# Mutating a minibinder against a WYL domain-containing protein

Target, from a Pseudomonadota WYL domain-containing protein: MNATICKAIEEKRVLELRYHGYSRIVEPHIHGEDKNGDEVVRCYQLAGGSESGERAGWKLLKIKDAVLVHLTETPFVPRPEYKRDDKVVIDVFCRI

Starting binder, 83 residues: GKSLEELVEIGKKEIDEIIEKQIKKLGKKKVYKQWYLDVMPYLYGMLDVLRENKVPPDLVDKVEKELREFAEKKKEELKKELQ

The two are predicted to dock like this:
Amino acid sequence: MNATICKAIEEKRVLELRYHGYSRIVEPHIHGEDKNGDEVVRCYQLAGGSESGERAGWKLLKIKDAVLVHLTETPFVPRPEYKRDDKVVIDVFCRI
Amino acid sequence: GKSLEELVEIGKKEIDEIIEKQIKKLGKKKVYKQWYLDVMPYLYGMLDVLRENKVPPDLVDKVEKELREFAEKKKEELKKELQ
């Protein structure tokens, strides 16, 4: 469980982080473990890069690969397509 | 191609212009509160343009570092103006 990620989710605050060589701005919605026991966070990426070249949209990030995580003062409104019962996040630590 | 200093100068000017535009549109308080929605995405957009134009990744990272530092200074200046 990542306390900074959960605080961001509970307070609905935007995160800035670096992941797989790209700086990103993300809206974290649900954090927990997947079926393999990897800690993950489901985010909507607002801006930044990605390996696929997709600059915005839903991402599933492995916590072990997220660095320089910065909890910002900027609030967000949960995305309307967010699903509370995420099929990949099996053991939930925190969610919207 | 353009040097690090030229790219940073262009980026700083664009950041100033975006901040001014957003303040006129939204007001200082909202721009400060929503910095990562109303300002920072433009900075990341500039970096995306550099990558699309095949600017070397090491140079993009140096430009990012300089522009992030500048943006942080502007954010702190805005905070002081609200106090």

The site spans strands and loops, where hydrophobic target residues I25, L46 and A47 lie among the charged E16, R18, R55 and E73. The binder meets it with helices 2, 3 and 4 and the loop after helix 2.

Every structure and outcome here is computed, not measured. Each variant is built from and compared with the reference, the best design so far. Residues belong to the binder unless labelled as the target's.

## 1. Q34→Y + M46→K

What verdict would you give Q34→Y + M46→K?

Prediction: Highly favourable; modelled binding rises sharply.

On helix 2, Q34 only grazes target T74, whereas tyrosine rests against target P75. Aromatic rings pair well with proline, a plausible source of the gain. Position 46 makes no lasting target contact either way, but neither mutation is tested alone. Both enter the reference.

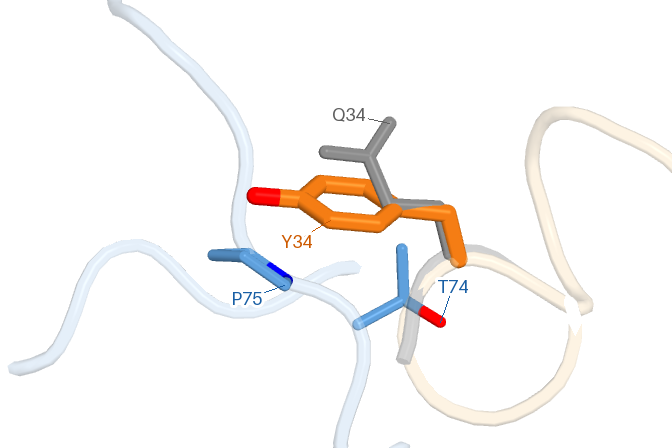
Q34→Y beside target T74 and P75, with the old side chain gray, the new one orange and target residues blue. Only one of the repeated predictions is pictured each time, with dashes for its possible hydrogen bonds; the description keeps to bonds found in a majority of the models.

## 2. D48→V + D61→L

Is D48→V + D61→L a gain or a loss for binding?

Prediction: Seemingly a loss.

Two salt bridges disappear: D48 on helix 3 to target R55, and D61 on helix 4 to target R18. The hydrophobic replacements hardly reach the target, and R51 comes close to the similarly positive target R18. The reference stands.

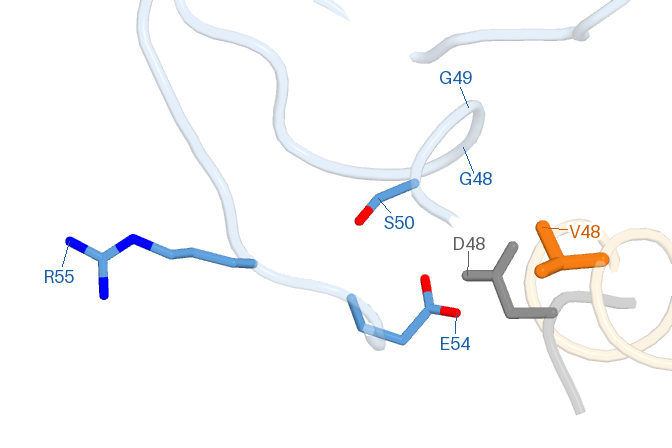
D48→V with target G48, G49 and R55.

## 3. D48→F

Is D48→F expected to enhance or reduce affinity?

Prediction: Expected to reduce it.

Phenylalanine touches target Y22, G49, G53 and R55 but cannot form aspartate's salt bridge. Y44 also loses target A47 and G48. The ring's broader contact apparently fails to repay these losses, and D48 stays.

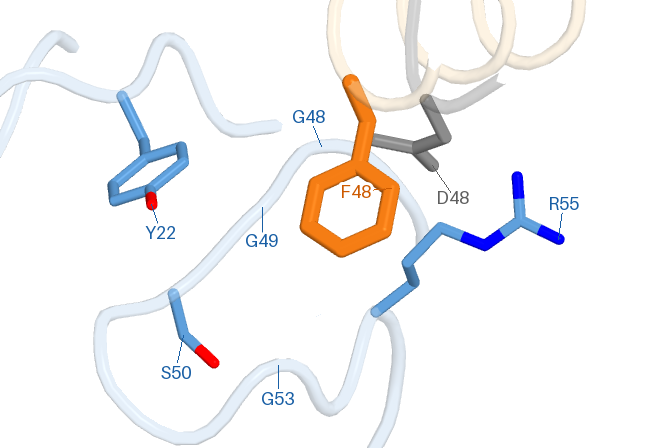
D48→F among target Y22, G49, G53 and R55.

## 4. L37→M

How would you judge L37→M?

Prediction: Favourable; computed binding goes up.

In the binder's loop, methionine keeps leucine's contacts with target L46 and T74 and adds target F76. Its longer, flexible side chain probably fits this hydrophobic patch more fully. M37 is carried forward.

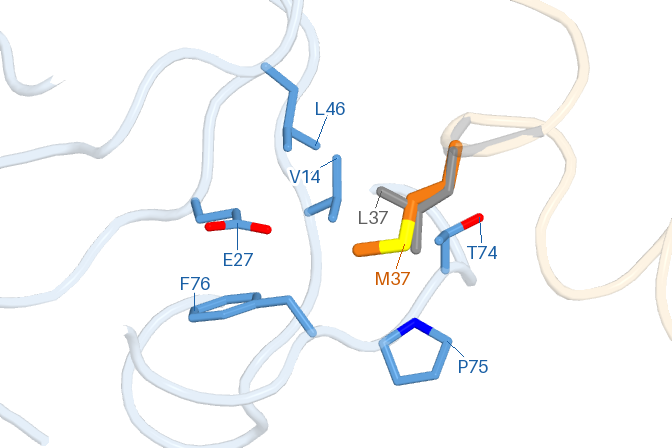
L37→M with target L46, T74 and F76.

## 5. L47→V

In your view, does L47→V bring a gain or a loss?

Prediction: Seemingly a gain.

Neither side chain at this helix 3 position steadily touches the target. Elsewhere, Y36 gains target H70 while Y44 loses target A47, so the contacts offer no clear explanation. V47 joins the reference.

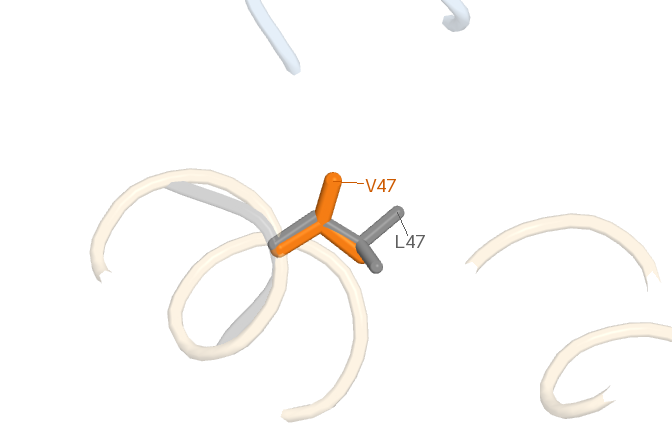
L47→V, with no target residue near enough to draw.

## 6. K33→L

Should K33→L be affinity-enhancing or affinity-reducing?

Prediction: Expected to be neither.

Both residues lie against target P75 from helix 2 and make a backbone hydrogen bond with target T74. Neither interaction seems to need lysine's charge. The reference keeps K33.

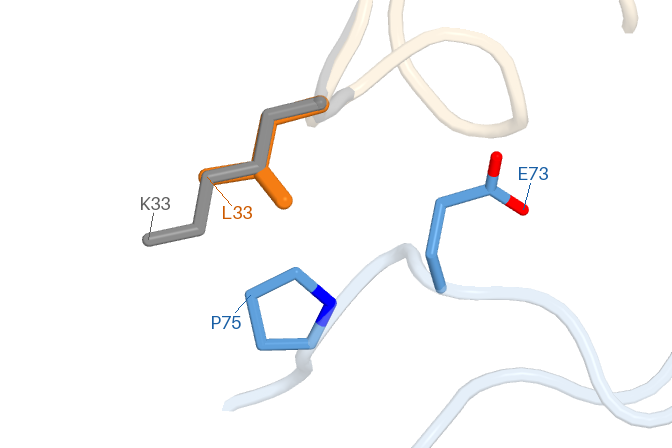
K33→L near target E73 and P75.

## 7. Y34→A

What is your verdict on Y34→A?

Prediction: Unfavourable; modelled binding goes down.

Alanine gives up the contact with target P75 and merely brushes target T74. Although W35 gains a backbone hydrogen bond to that threonine, the result suggests that the ring is worth more. Y34 remains.

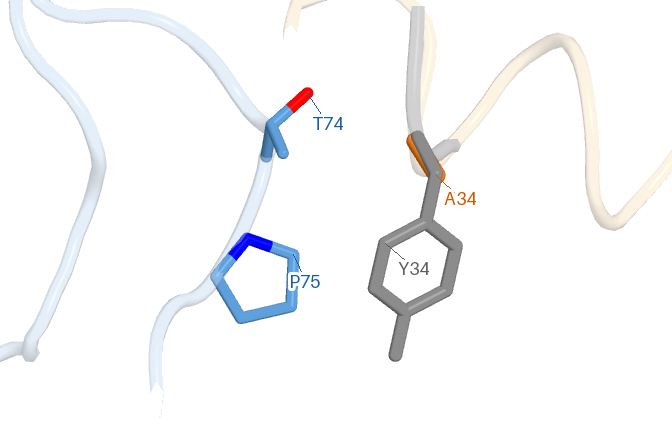
Y34→A beside target T74 and P75.

## 8. Y36→T

Would you call Y36→T a gain or a loss?

Prediction: Seemingly a large loss.

From the loop, Y36 spreads across target E16, H70, T72 and T74, with a backbone hydrogen bond to the last. With threonine, the binder cannot be placed reliably, suggesting that the broad ring is an anchor. Y36 is retained.

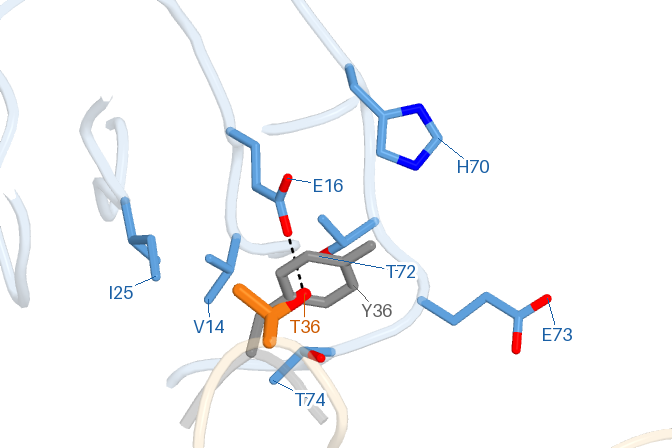
Y36→T with target E16, H70, T72 and T74.

## 9. D48→I

Is D48→I likely to raise or lower affinity?

Prediction: Expected to lower it.

Isoleucine contacts target G48 and R55 without a salt bridge, and R51 again approaches target R18. As with phenylalanine, hydrophobic contact seems a poor substitute for negative charge here. The reference is unchanged.

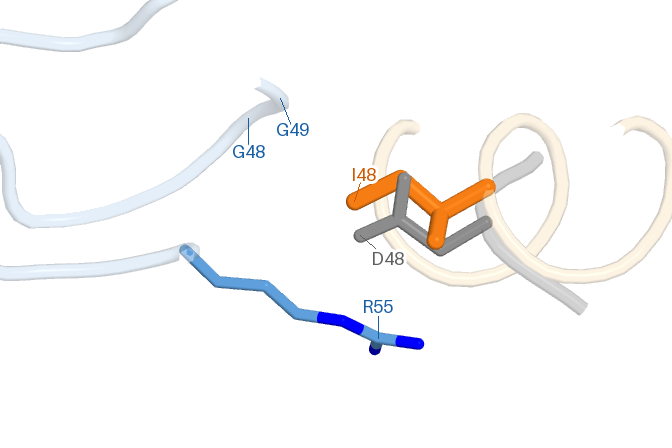
D48→I beside target G48, G49 and R55.

## 10. P41→L + E64→Y

What verdict does P41→L + E64→Y earn?

Prediction: Highly unfavourable; computed binding falls steeply.

P41 on helix 3 nestles against target I25 and A47. E64 on helix 4 forms a salt bridge with target R18 and a hydrogen bond with target S23. The variant has no dependable bound structure and is dropped; either mutation could be responsible.

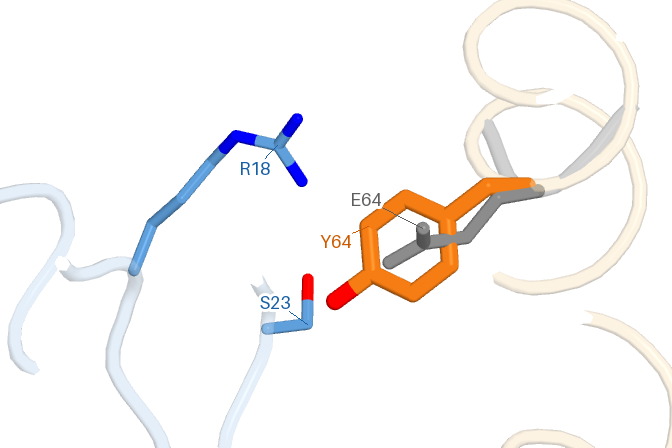
E64→Y near target R18 and S23, with the variant overlaid on the reference pose.

## 11. P41→I

Does P41→I amount to a gain or a loss?

Prediction: Seemingly a large loss.

Isoleucine keeps target A47 but loses target I25, and a new hydrogen bond from Y36 to target H70 does not compensate. Proline's compact ring or constrained backbone probably matters more than hydrophobicity alone. P41 stays.

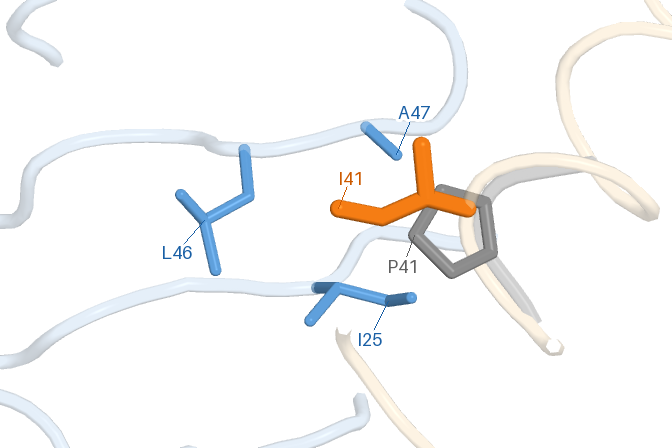
P41→I with target I25, L46 and A47.

## 12. D48→E + E64→N

Is D48→E + E64→N expected to enhance or reduce affinity?

Prediction: Expected to enhance it.

The longer E48 lies along target G48, G49 and R55, keeping the negative charge though not the salt bridge. N64 retains the hydrogen bond to target S23 but gives up the bridge to target R18. R68 now packs against target E16, which also gains a like-charged neighbour in binder E72. A better fit to the target's glycines may help, but the mutations' effects cannot be separated. Both enter the reference.

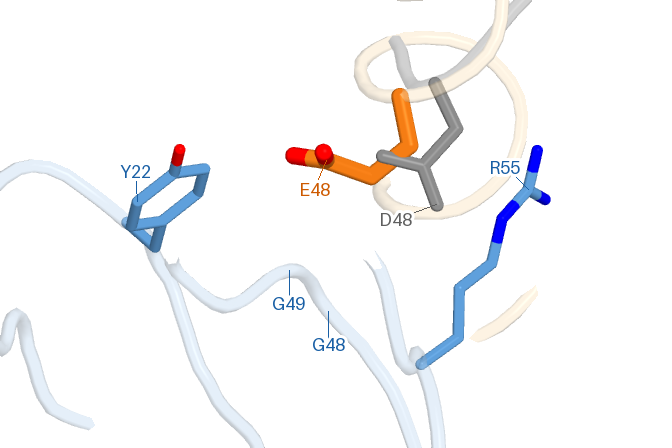
D48→E with target Y22, G48, G49 and R55.

## 13. K33→Y + R51→L

How would you rate K33→Y + R51→L?

Prediction: Highly unfavourable; modelled binding drops sharply.

In the reference, K33 meets target T74 and P75, and R51 on helix 3 leans on target Y22. The variant finds no convincing placement and is set aside. Position 33 tolerates leucine, which casts suspicion on losing R51, but tyrosine's bulk could also be at fault.

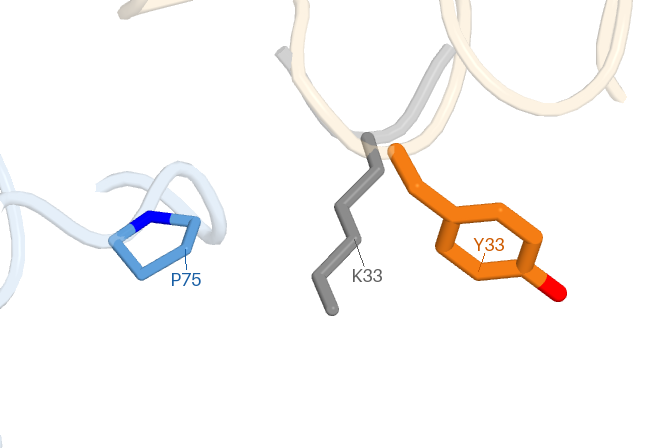
K33→Y beside target P75, with the variant overlaid on the reference pose.

## 14. Y34→L + L50→F

Is Y34→L + L50→F a gain or a loss, in your view?

Prediction: Seemingly a loss.

Leucine still reaches target P75, but M37 loses target L46 and F76. Position 50 has no stable target contact before or after. Either mutation might shift the binder's loop, and neither is kept.

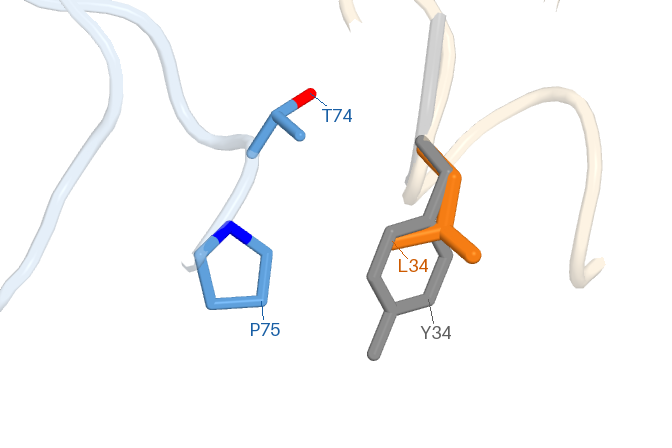
Y34→L with target T74 and P75.

## 15. E48→Y

Should E48→Y strengthen or weaken binding?

Prediction: Expected to weaken it greatly.

Replacing the glutamate that meets target G48, G49 and R55 leaves no reliably modelled complex. A bulky, uncharged ring probably suits this spot poorly, echoing phenylalanine. E48 remains.

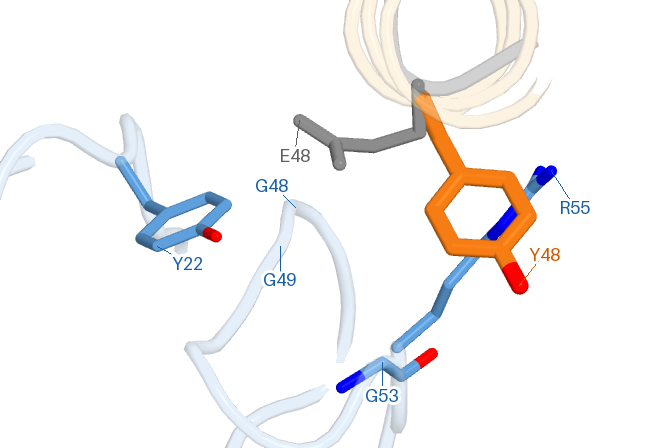
E48→Y near target G48, G49 and R55, with the variant overlaid on the reference pose.

## 16. Y44→E + E52→F

What verdict would you give Y44→E + E52→F?

Prediction: Highly unfavourable; computed binding goes far down.

On helix 3, Y44 hydrogen-bonds to target E16 and covers target S23 and I25, while E52 forms a salt bridge with target R55. Glutamate at 44 may repel target E16, and phenylalanine cannot make the bridge, but the variant's placement is too uncertain to tell what matters. The reference holds.

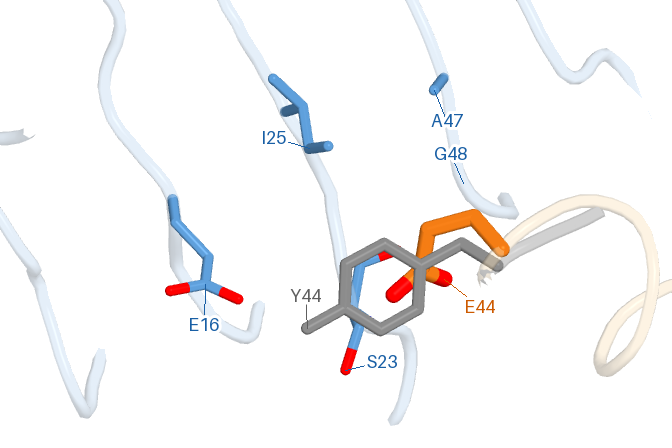
Y44→E near target E16, S23 and I25, with the variant overlaid on the reference pose.

## 17. P41→Q + G45→E

Would you count P41→Q + G45→E as a gain or a loss?

Prediction: Seemingly a large loss.

Like isoleucine, glutamine at 41 keeps target A47 and loses target I25. One helical turn along, G45's backbone hydrogen bond with target R55 gives way to a glancing contact, despite glutamate's complementary charge. Both mutations may contribute, and neither is adopted.

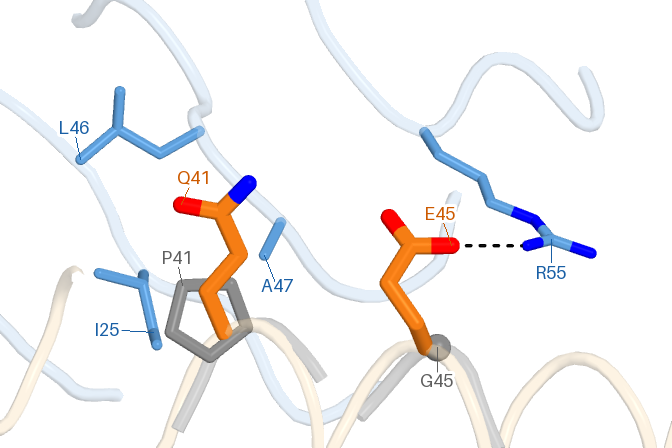
P41→Q + G45→E with target I25, L46, A47 and R55.

## What does this target want from a binder?

The best design carries Q34→Y + L37→M + M46→K + L47→V + D48→E + E64→N. It has a confidently modelled interface and is predicted to bind far better than the start.

Final sequence: GKSLEELVEIGKKEIDEIIEKQIKKLGKKKVYKYWYMDVMPYLYGKVEVLRENKVPPDLVDKVNKELREFAEKKKEELKKELQ

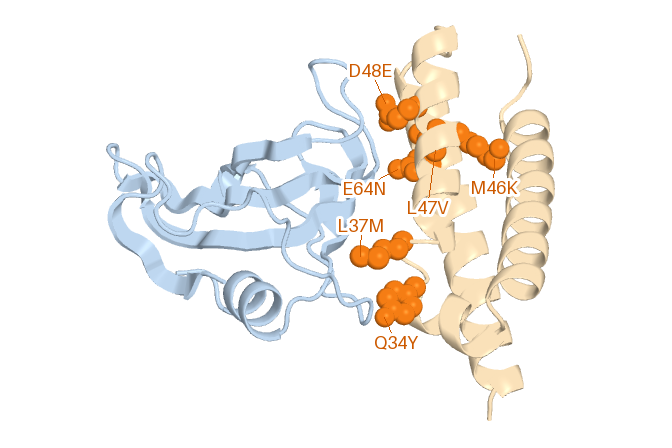
The final complex, with the target pale blue, the binder pale orange and side chains that differ from the start as orange spheres.

The predictions favour an aromatic ring at 34 against target P75, tyrosine at 36 across target E16, H70, T72 and T74, and methionine at 37 reaching target L46 and F76. On helix 3, they favour proline at 41 over target I25 and A47, the smaller valine at 47, and an acidic side chain at 48 beside target R55.

Paired mutations give less direct support for Y44 against target E16, G45 and E52 by target R55, R51 on target Y22, D61 opposite target R18, and N64 bonded to target S23.

The predictions argue against shrinking Y34 or Y36, replacing P41, or putting a hydrophobic or aromatic side chain at 48, even one that touches more of the target.